The target was RhaR, an HTH-type transcriptional activator from Pseudomonas.

Target sequence: MAQFQQSAARAPVTETKKNTGGLTPWRESLVKQLILDRLGEPLEVTELAQACALSRSHFSRAFKCSTGLSPQDWIRHQRIARAKQLIRTTDLTLTQISLECGFCDQAHFCHNFTRSEGINPFAWRCQTLRALPRTNL

Starting antibody Fv, with its heavy chain (HC) and light chain (LC) each numbered sequentially: VH: EVQLVQSGAEVKKPGSSVKVSCKASGYTFTSAPISWVRQAPGQGLEWMGEIIPVIGDAYYAQKFQGRVTITADESTSTAYMELSSLRSEDTAVYYCARLNPDYETFAYWGQGTLVTVSS VL: NFMLTQPHSVSESPGKTVTISCTRSSGSIDDNYVQWYQQRPGSAPTTVIYRDSNRPSGVPDRFSGSIDSSSNSASLTISGLKTEDEADYYCQSYDESTLSRVFGGGTKLTVL

Folding the sequences together gives this model.
Amino acid sequence: MAQFQQSAARAPVTETKKNTGGLTPWRESLVKQLILDRLGEPLEVTELAQACALSRSHFSRAFKCSTGLSPQDWIRHQRIARAKQLIRTTDLTLTQISLECGFCDQAHFCHNFTRSEGINPFAWRCQTLRALPRTNL
Amino acid sequence: EVQLVQSGAEVKKPGSSVKVSCKASGYTFTSAPISWVRQAPGQGLEWMGEIIPVIGDAYYAQKFQGRVTITADESTSTAYMELSSLRSEDTAVYYCARLNPDYETFAYWGQGTLVTVSS
Amino acid sequence: NFMLTQPHSVSESPGKTVTISCTRSSGSIDDNYVQWYQQRPGSAPTTVIYRDSNRPSGVPDRFSGSIDSSSNSASLTISGLKTEDEADYYCQSYDESTLSRVFGGGTKLTVL
Repeated sequence: MAQFQQSAARAPVTETKKNTGGLTPWRESLVKQLILDRLGEPLEVTELAQACALSRSHFSRAFKCSTGLSPQDWIRHQRIARAKQLIRTTDLTLTQISLECGFCDQAHFCHNFTRSEGINPFAWRCQTLRALPRTNL
Repeated sequence: EVQLVQSGAEVKKPGSSVKVSCKASGYTFTSAPISWVRQAPGQGLEWMGEIIPVIGDAYYAQKFQGRVTITADESTSTAYMELSSLRSEDTAVYYCARLNPDYETFAYWGQGTLVTVSS
Repeated sequence: NFMLTQPHSVSESPGKTVTISCTRSSGSIDDNYVQWYQQRPGSAPTTVIYRDSNRPSGVPDRFSGSIDSSSNSASLTISGLKTEDEADYYCQSYDESTLSRVFGGGTKLTVL
């Protein structure tokens, strides 16, 4: 009588949110908060890497692995998000908003905003100021 | 050889402040966060805050926000913790500890500084 | 703003196995790594487990760490208990919302 062992159940593939190719949770939380606190200032990727105790090249790869974006693209995304918030909630001029968000001048701000939103910030403000109350999303 | 050497024991009155130093040697001072952790007699470990010396930013436990200031002096490779408005319950051993950022563990600890607050 | 809750004390006989729990009060234990420290009287703590389950060089393989997502907890397991294992043990994790490190309340291990 031949005995067949049941095939061993495959060990479950355990996905951990603490992956080894990205930033560890401590590093990711730290660097995101550091960027958010300094959006209005020049930000150097080398300084961010040093805060994480990583080389610049290692930091950039790990940051992209964790966030899906390079550090510079992620910073630009946050600056545009803050600009949109300021347009909605304040009466600051677009020149003041560009400086508050860390852009070197209004022309640079307009270029990056348009690349992100598809329309320039003057038009975007006009659309937003005329809109009915927004949903909370 | 990595070493963290702290300043000596202090006796303080309630309402005063204390500033404890932590001198680092045997590694690049700015390469890792330095935390401050205290332990009251017979009690557990309590994280107070930390500094990242290369950028100068400090982060604090909510319990100590407003009473603690953590600073670093790169030229002397020394971190400082200042606790103000001292009370008797602040009597504790105060440790500095260096994070190993790859392991996320406090790999190196100072010898501890006893601060006694008595009236 | 989470706490890590440990039993105040545990005890067990030499040669047996003990498990010390560390339960996170809010958010997920899986969000951040857990470290474990051993502290003997009069000494600074030393690491016995880092990043959930890894042992530093020099820590015996009878020390092991694990995570249980369903109970939102971490555990330190010490098998083959020896009298020198008698110490206080602390778990520690990171709170990303406040950029803070959090210690558990500590567990006194007695080896009888």

All structures and binding outcomes here were computed predictions, not laboratory measurements.

## HC I52L and HC D102L

The first variant combined HC I52L with HC D102L and was expected to be a far weaker binder than the starting design. Originally, HC I52 rested against target L30 and A51, while HC D102 formed a salt bridge with target R27. The variant could not be placed reliably on RhaR. Losing the charge pair or reshaping the hydrophobic contact could have been responsible, and the starting design remained the reference.

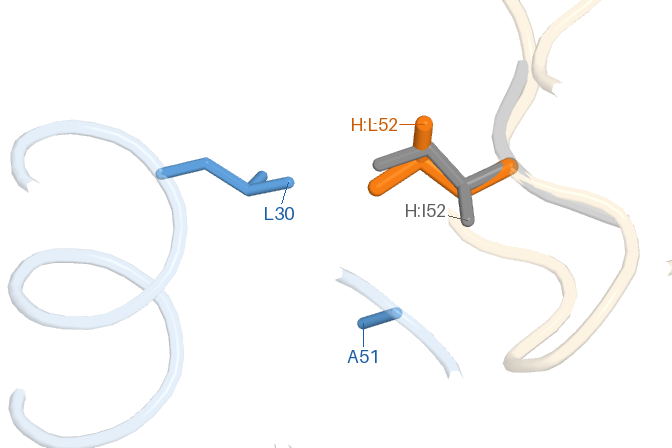
HC I52L overlaid on the earlier pose, with the old side chain in gray, the new one in orange and target L30 and A51 in blue. Only one of the repeated predictions is pictured each time, with dashes for its possible hydrogen bonds; some don't hold up in repeat predictions, and the text doesn't count them.

## LC N32S

LC N32S, in CDR-L1, was predicted to boost binding. The asparagine had only grazed target K18, P25 and W26. In a shifted pose, serine sat against P25 and made a backbone hydrogen bond to target K17, as did LC I29. The smaller side chain may have let the loop settle closer. This variant became the reference.

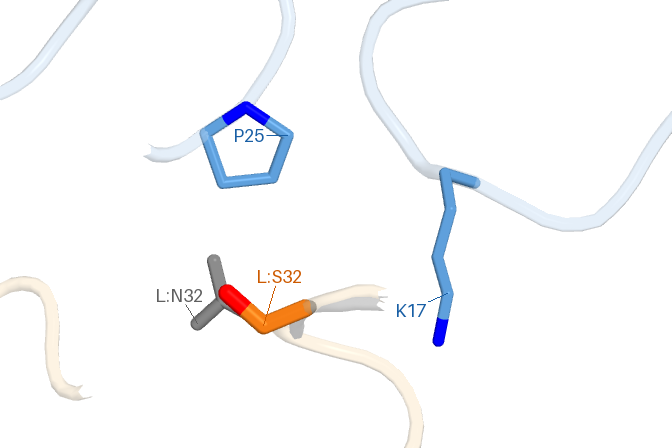
LC N32S beside target K17 and P25, with the old binder overlaid on the new pose.

## HC D57T and LC E96S

With HC D57T and LC E96S together, computed binding went up. In CDR-H2, threonine replaced a salt bridge to target R38 with a hydrogen bond. In CDR-L3, glutamate had leaned on target P25, whereas serine hydrogen-bonded to target S29 through both backbone and side chain. CDR-L1 lost its bonds to target K17, while LC D52 gained a salt bridge to target K18. Neither change could be credited alone, and both were carried forward.

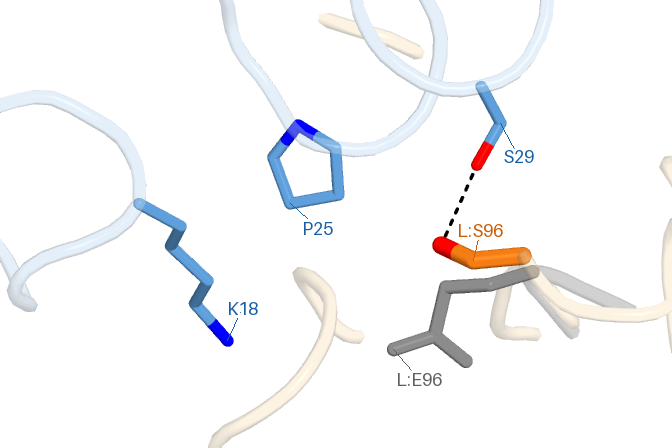
LC E96S with target K18, P25 and S29.

## LC D30W

LC D30W left predicted binding about the same. The CDR-L1 aspartate had brushed target K17 and K18. Tryptophan made a backbone hydrogen bond to K18, and the shifted pose brought HC Y103 against target F4. These added contacts brought no evident benefit, so the change was not kept.

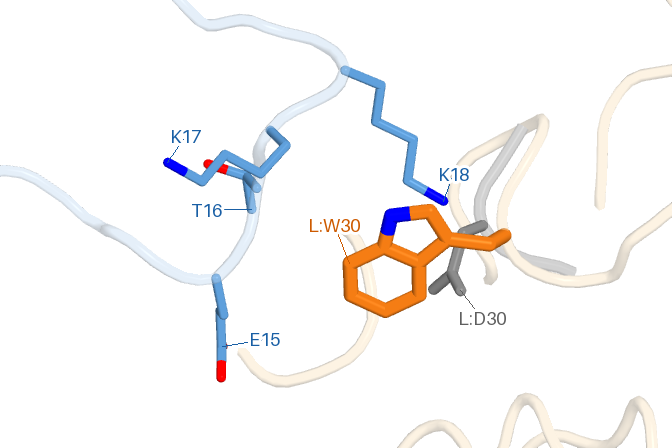
LC D30W alongside target E15, T16, K17 and K18.

## HC I52W and LC S96T

Pairing HC I52W with LC S96T gave a predicted loss. In CDR-H2, tryptophan kept the contact with target A51 but exchanged L30 for W26 and A53, and HC P33 came away from target W26. The LC threonine touched target P25 and S29 without serine's hydrogen bonds. Extra bulk at either site may have disturbed a close fit. The reference stood.

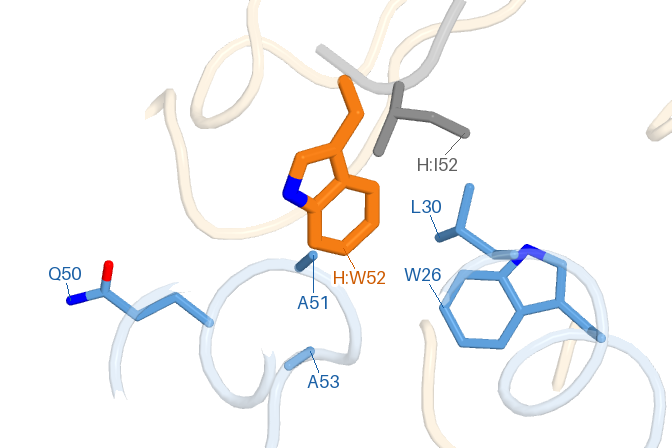
HC I52W among target W26, L30, Q50, A51 and A53.

## HC V54Q

HC V54Q was predicted to diminish binding sharply. This CDR-H2 valine had nestled against Q50 and A51 on a target helix, but glutamine found no lasting contact. A compact, nonpolar side chain probably suited that surface better than a flexible, polar one, which is costly to withdraw from water. Valine stayed.

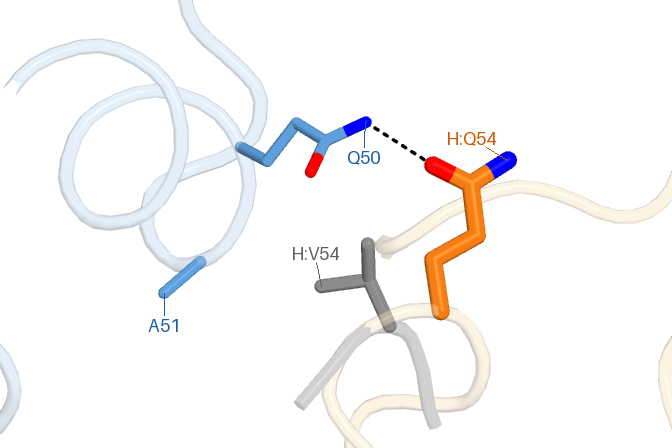
HC V54Q next to target Q50 and A51.

## LC S96D and LC R101G

Two CDR-L3 changes, LC S96D and LC R101G, made predicted binding much weaker. Aspartate lost serine's hydrogen bonds to target S29 and only skimmed the surface, while glycine removed arginine's light touch on target W26. HC P33 and HC P101 also lost their packing against W26, suggesting that the disturbance spread across both chains. The two changes' effects could not be separated, and neither was kept.

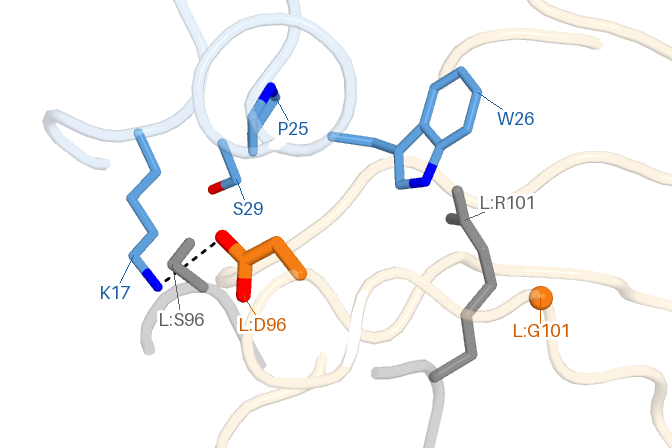
LC S96D and LC R101G with target K17, P25, W26 and S29.

## LC R101F

LC R101F on its own produced a large predicted loss. Phenylalanine pressed against target W26 more fully than arginine had, but HC P101 slipped off that tryptophan and LC S96 lost its backbone hydrogen bond to target S29. The new aromatic contact seemed to come at the expense of the surrounding fit, so the reference kept arginine.

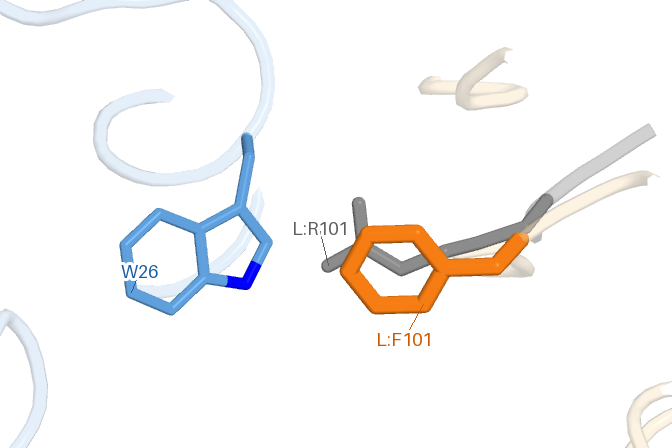
LC R101F beside target W26.

## HC Y103M

After HC Y103M, computed binding was essentially unchanged. Neither tyrosine nor methionine held a consistent target contact from this CDR-H3 position, which probably explained the tolerance. LC Y33 picked up a contact with target T24 as the pose moved, but the variant did not replace the reference.

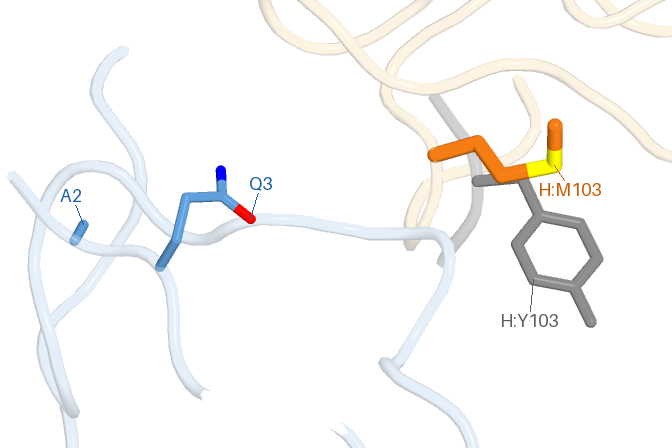
HC Y103M with target A2 and Q3.

## HC Y103M and LC Y50H

Combining HC Y103M with the framework change LC Y50H was predicted to be neutral. LC Y50 had only a glancing contact with target A2, and neither new side chain engaged RhaR consistently. LC S32 and LC Y33 gained contacts with target P25, to no apparent advantage. Both changes were set aside.

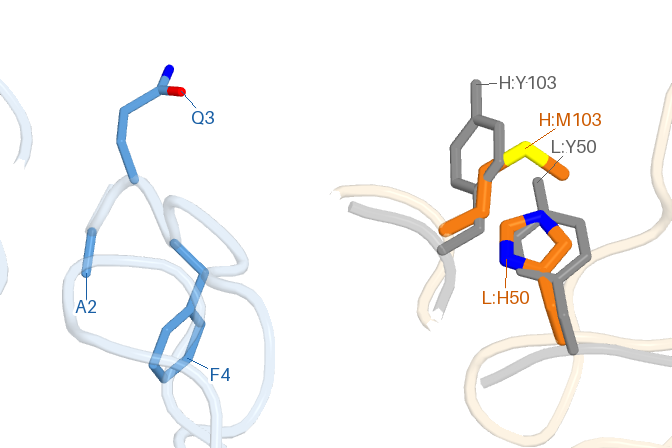
LC Y50H and HC Y103M with target A2, Q3 and F4.

## LC L99E

The LC L99E variant was expected to be a much weaker binder. This CDR-L3 leucine had lain along target S29, L30 and Q33. With glutamate, the antibody adopted a different pose, in which the new residue made a backbone hydrogen bond to target R130. Burying a charge against the original, partly hydrophobic patch was probably unfavorable. Leucine was retained.

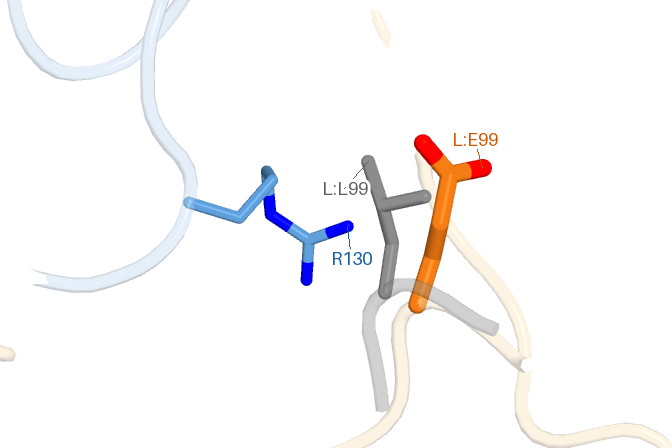
LC L99E and target R130, with the old binder overlaid on the new pose.

## HC P101F

With HC P101F, computed binding went down steeply. The CDR-H3 proline had fitted against target W26 and A53 while its backbone hydrogen-bonded to target R27. No dependable pose emerged for the variant, so any explanation was tentative: phenylalanine may have been too large, or the loop may have needed proline's rigidity. The change was dropped.

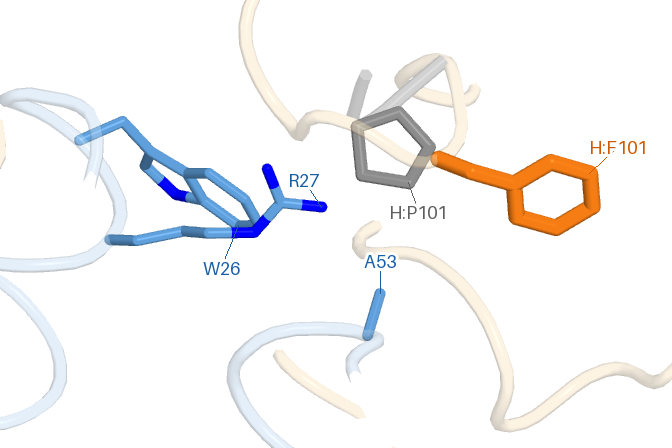
HC P101F overlaid on the earlier pose, with target W26, R27 and A53.

## HC P101N

HC P101N also brought a large predicted loss and was discarded. Again the antibody could not be positioned with confidence. Because a smaller, polar residue fared as poorly as phenylalanine, bulk alone was an unlikely explanation. Both results suggested that proline's ring shaped the loop to meet target W26 and R27.

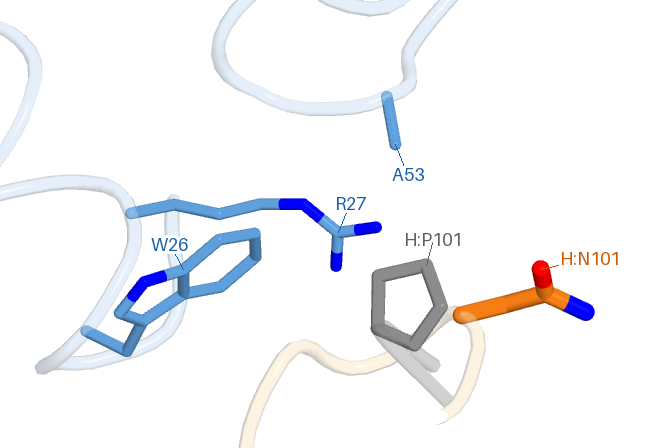
HC P101N overlaid on the earlier pose, beside target W26, R27 and A53.

## HC V54I and HC Y103L

HC V54I with HC Y103L made little difference to predicted binding. Isoleucine kept valine's contact with target Q50, though not A51, and leucine, like the tyrosine before it, had no stable target partner. Set against HC V54Q, this suggested that position 54 tolerated a little more size if it stayed nonpolar. The reference was unchanged.

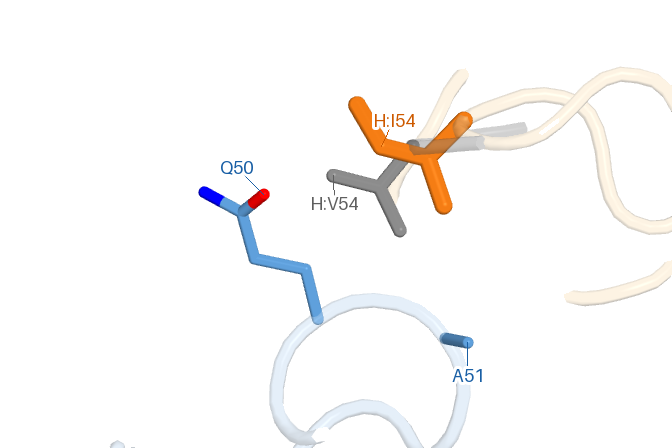
HC V54I next to target Q50 and A51.

## HC A32G

HC A32G, in CDR-H1, made predicted binding stronger. Alanine had made no persistent contact, whereas glycine formed a backbone-to-backbone hydrogen bond with target Q50, and HC T30 also bonded to Q50. Glycine's flexibility may have let the main chain approach the helix. As the pose adjusted, HC V54 reached target E47, HC I55 moved from target E47 and A51 to R38, and HC P101 lost its packing on target W26. The change was kept.

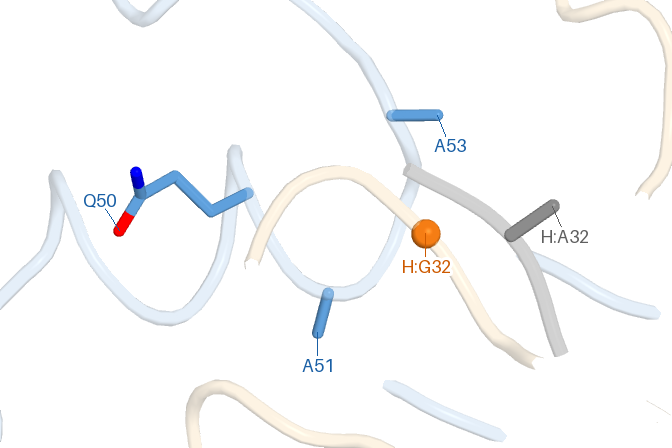
HC A32G with target Q50, A51 and A53.

## What the predictions favored

The HC A32G variant, which also carried LC N32S, HC D57T and LC E96S, was the best overall. It had a confidently modelled interface and was expected to be a far stronger binder than the starting design.

Final sequence: VH: EVQLVQSGAEVKKPGSSVKVSCKASGYTFTSGPISWVRQAPGQGLEWMGEIIPVIGTAYYAQKFQGRVTITADESTSTAYMELSSLRSEDTAVYYCARLNPDYETFAYWGQGTLVTVSS VL: NFMLTQPHSVSESPGKTVTISCTRSSGSIDDSYVQWYQQRPGSAPTTVIYRDSNRPSGVPDRFSGSIDSSSNSASLTISGLKTEDEADYYCQSYDSSTLSRVFGGGTKLTVL

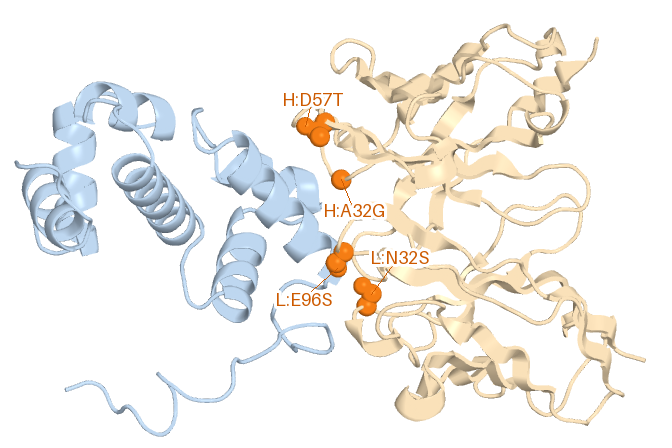
The whole final complex, with the target in pale blue, the binder in pale orange and side chains that differ from the start as orange spheres.

The modelled interface centered on target W26, surrounded by HC P33, HC L99, HC E104, LC Y94 and LC R101. Beside it, target R27 formed a salt bridge with HC E104 and a hydrogen bond with the backbone of HC P101, where proline was strongly preferred over both replacements. LC Y33 and LC D52 helped hold the target loop containing K17 and K18.

Along the target helices, the predictions favored moderately sized hydrophobic side chains: valine or isoleucine at HC 54 against Q50, leucine at LC 99 against L30 and Q33, and probably isoleucine at HC 52 against L30 and A51. Small residues were favored where loops could hydrogen-bond to the target: glycine at HC 32 for Q50, serine at LC 32 for K17, and probably serine at LC 96 for S29. The evidence for HC 52 and LC 96, as for threonine at HC 57, came only from paired changes.

The predictions argued against putting polar or charged residues on the hydrophobic contacts, replacing HC P101, or adding an aromatic ring at LC 101. Overall, they favored compact nonpolar packing on RhaR's helices, with small loop residues that left room for hydrogen bonds.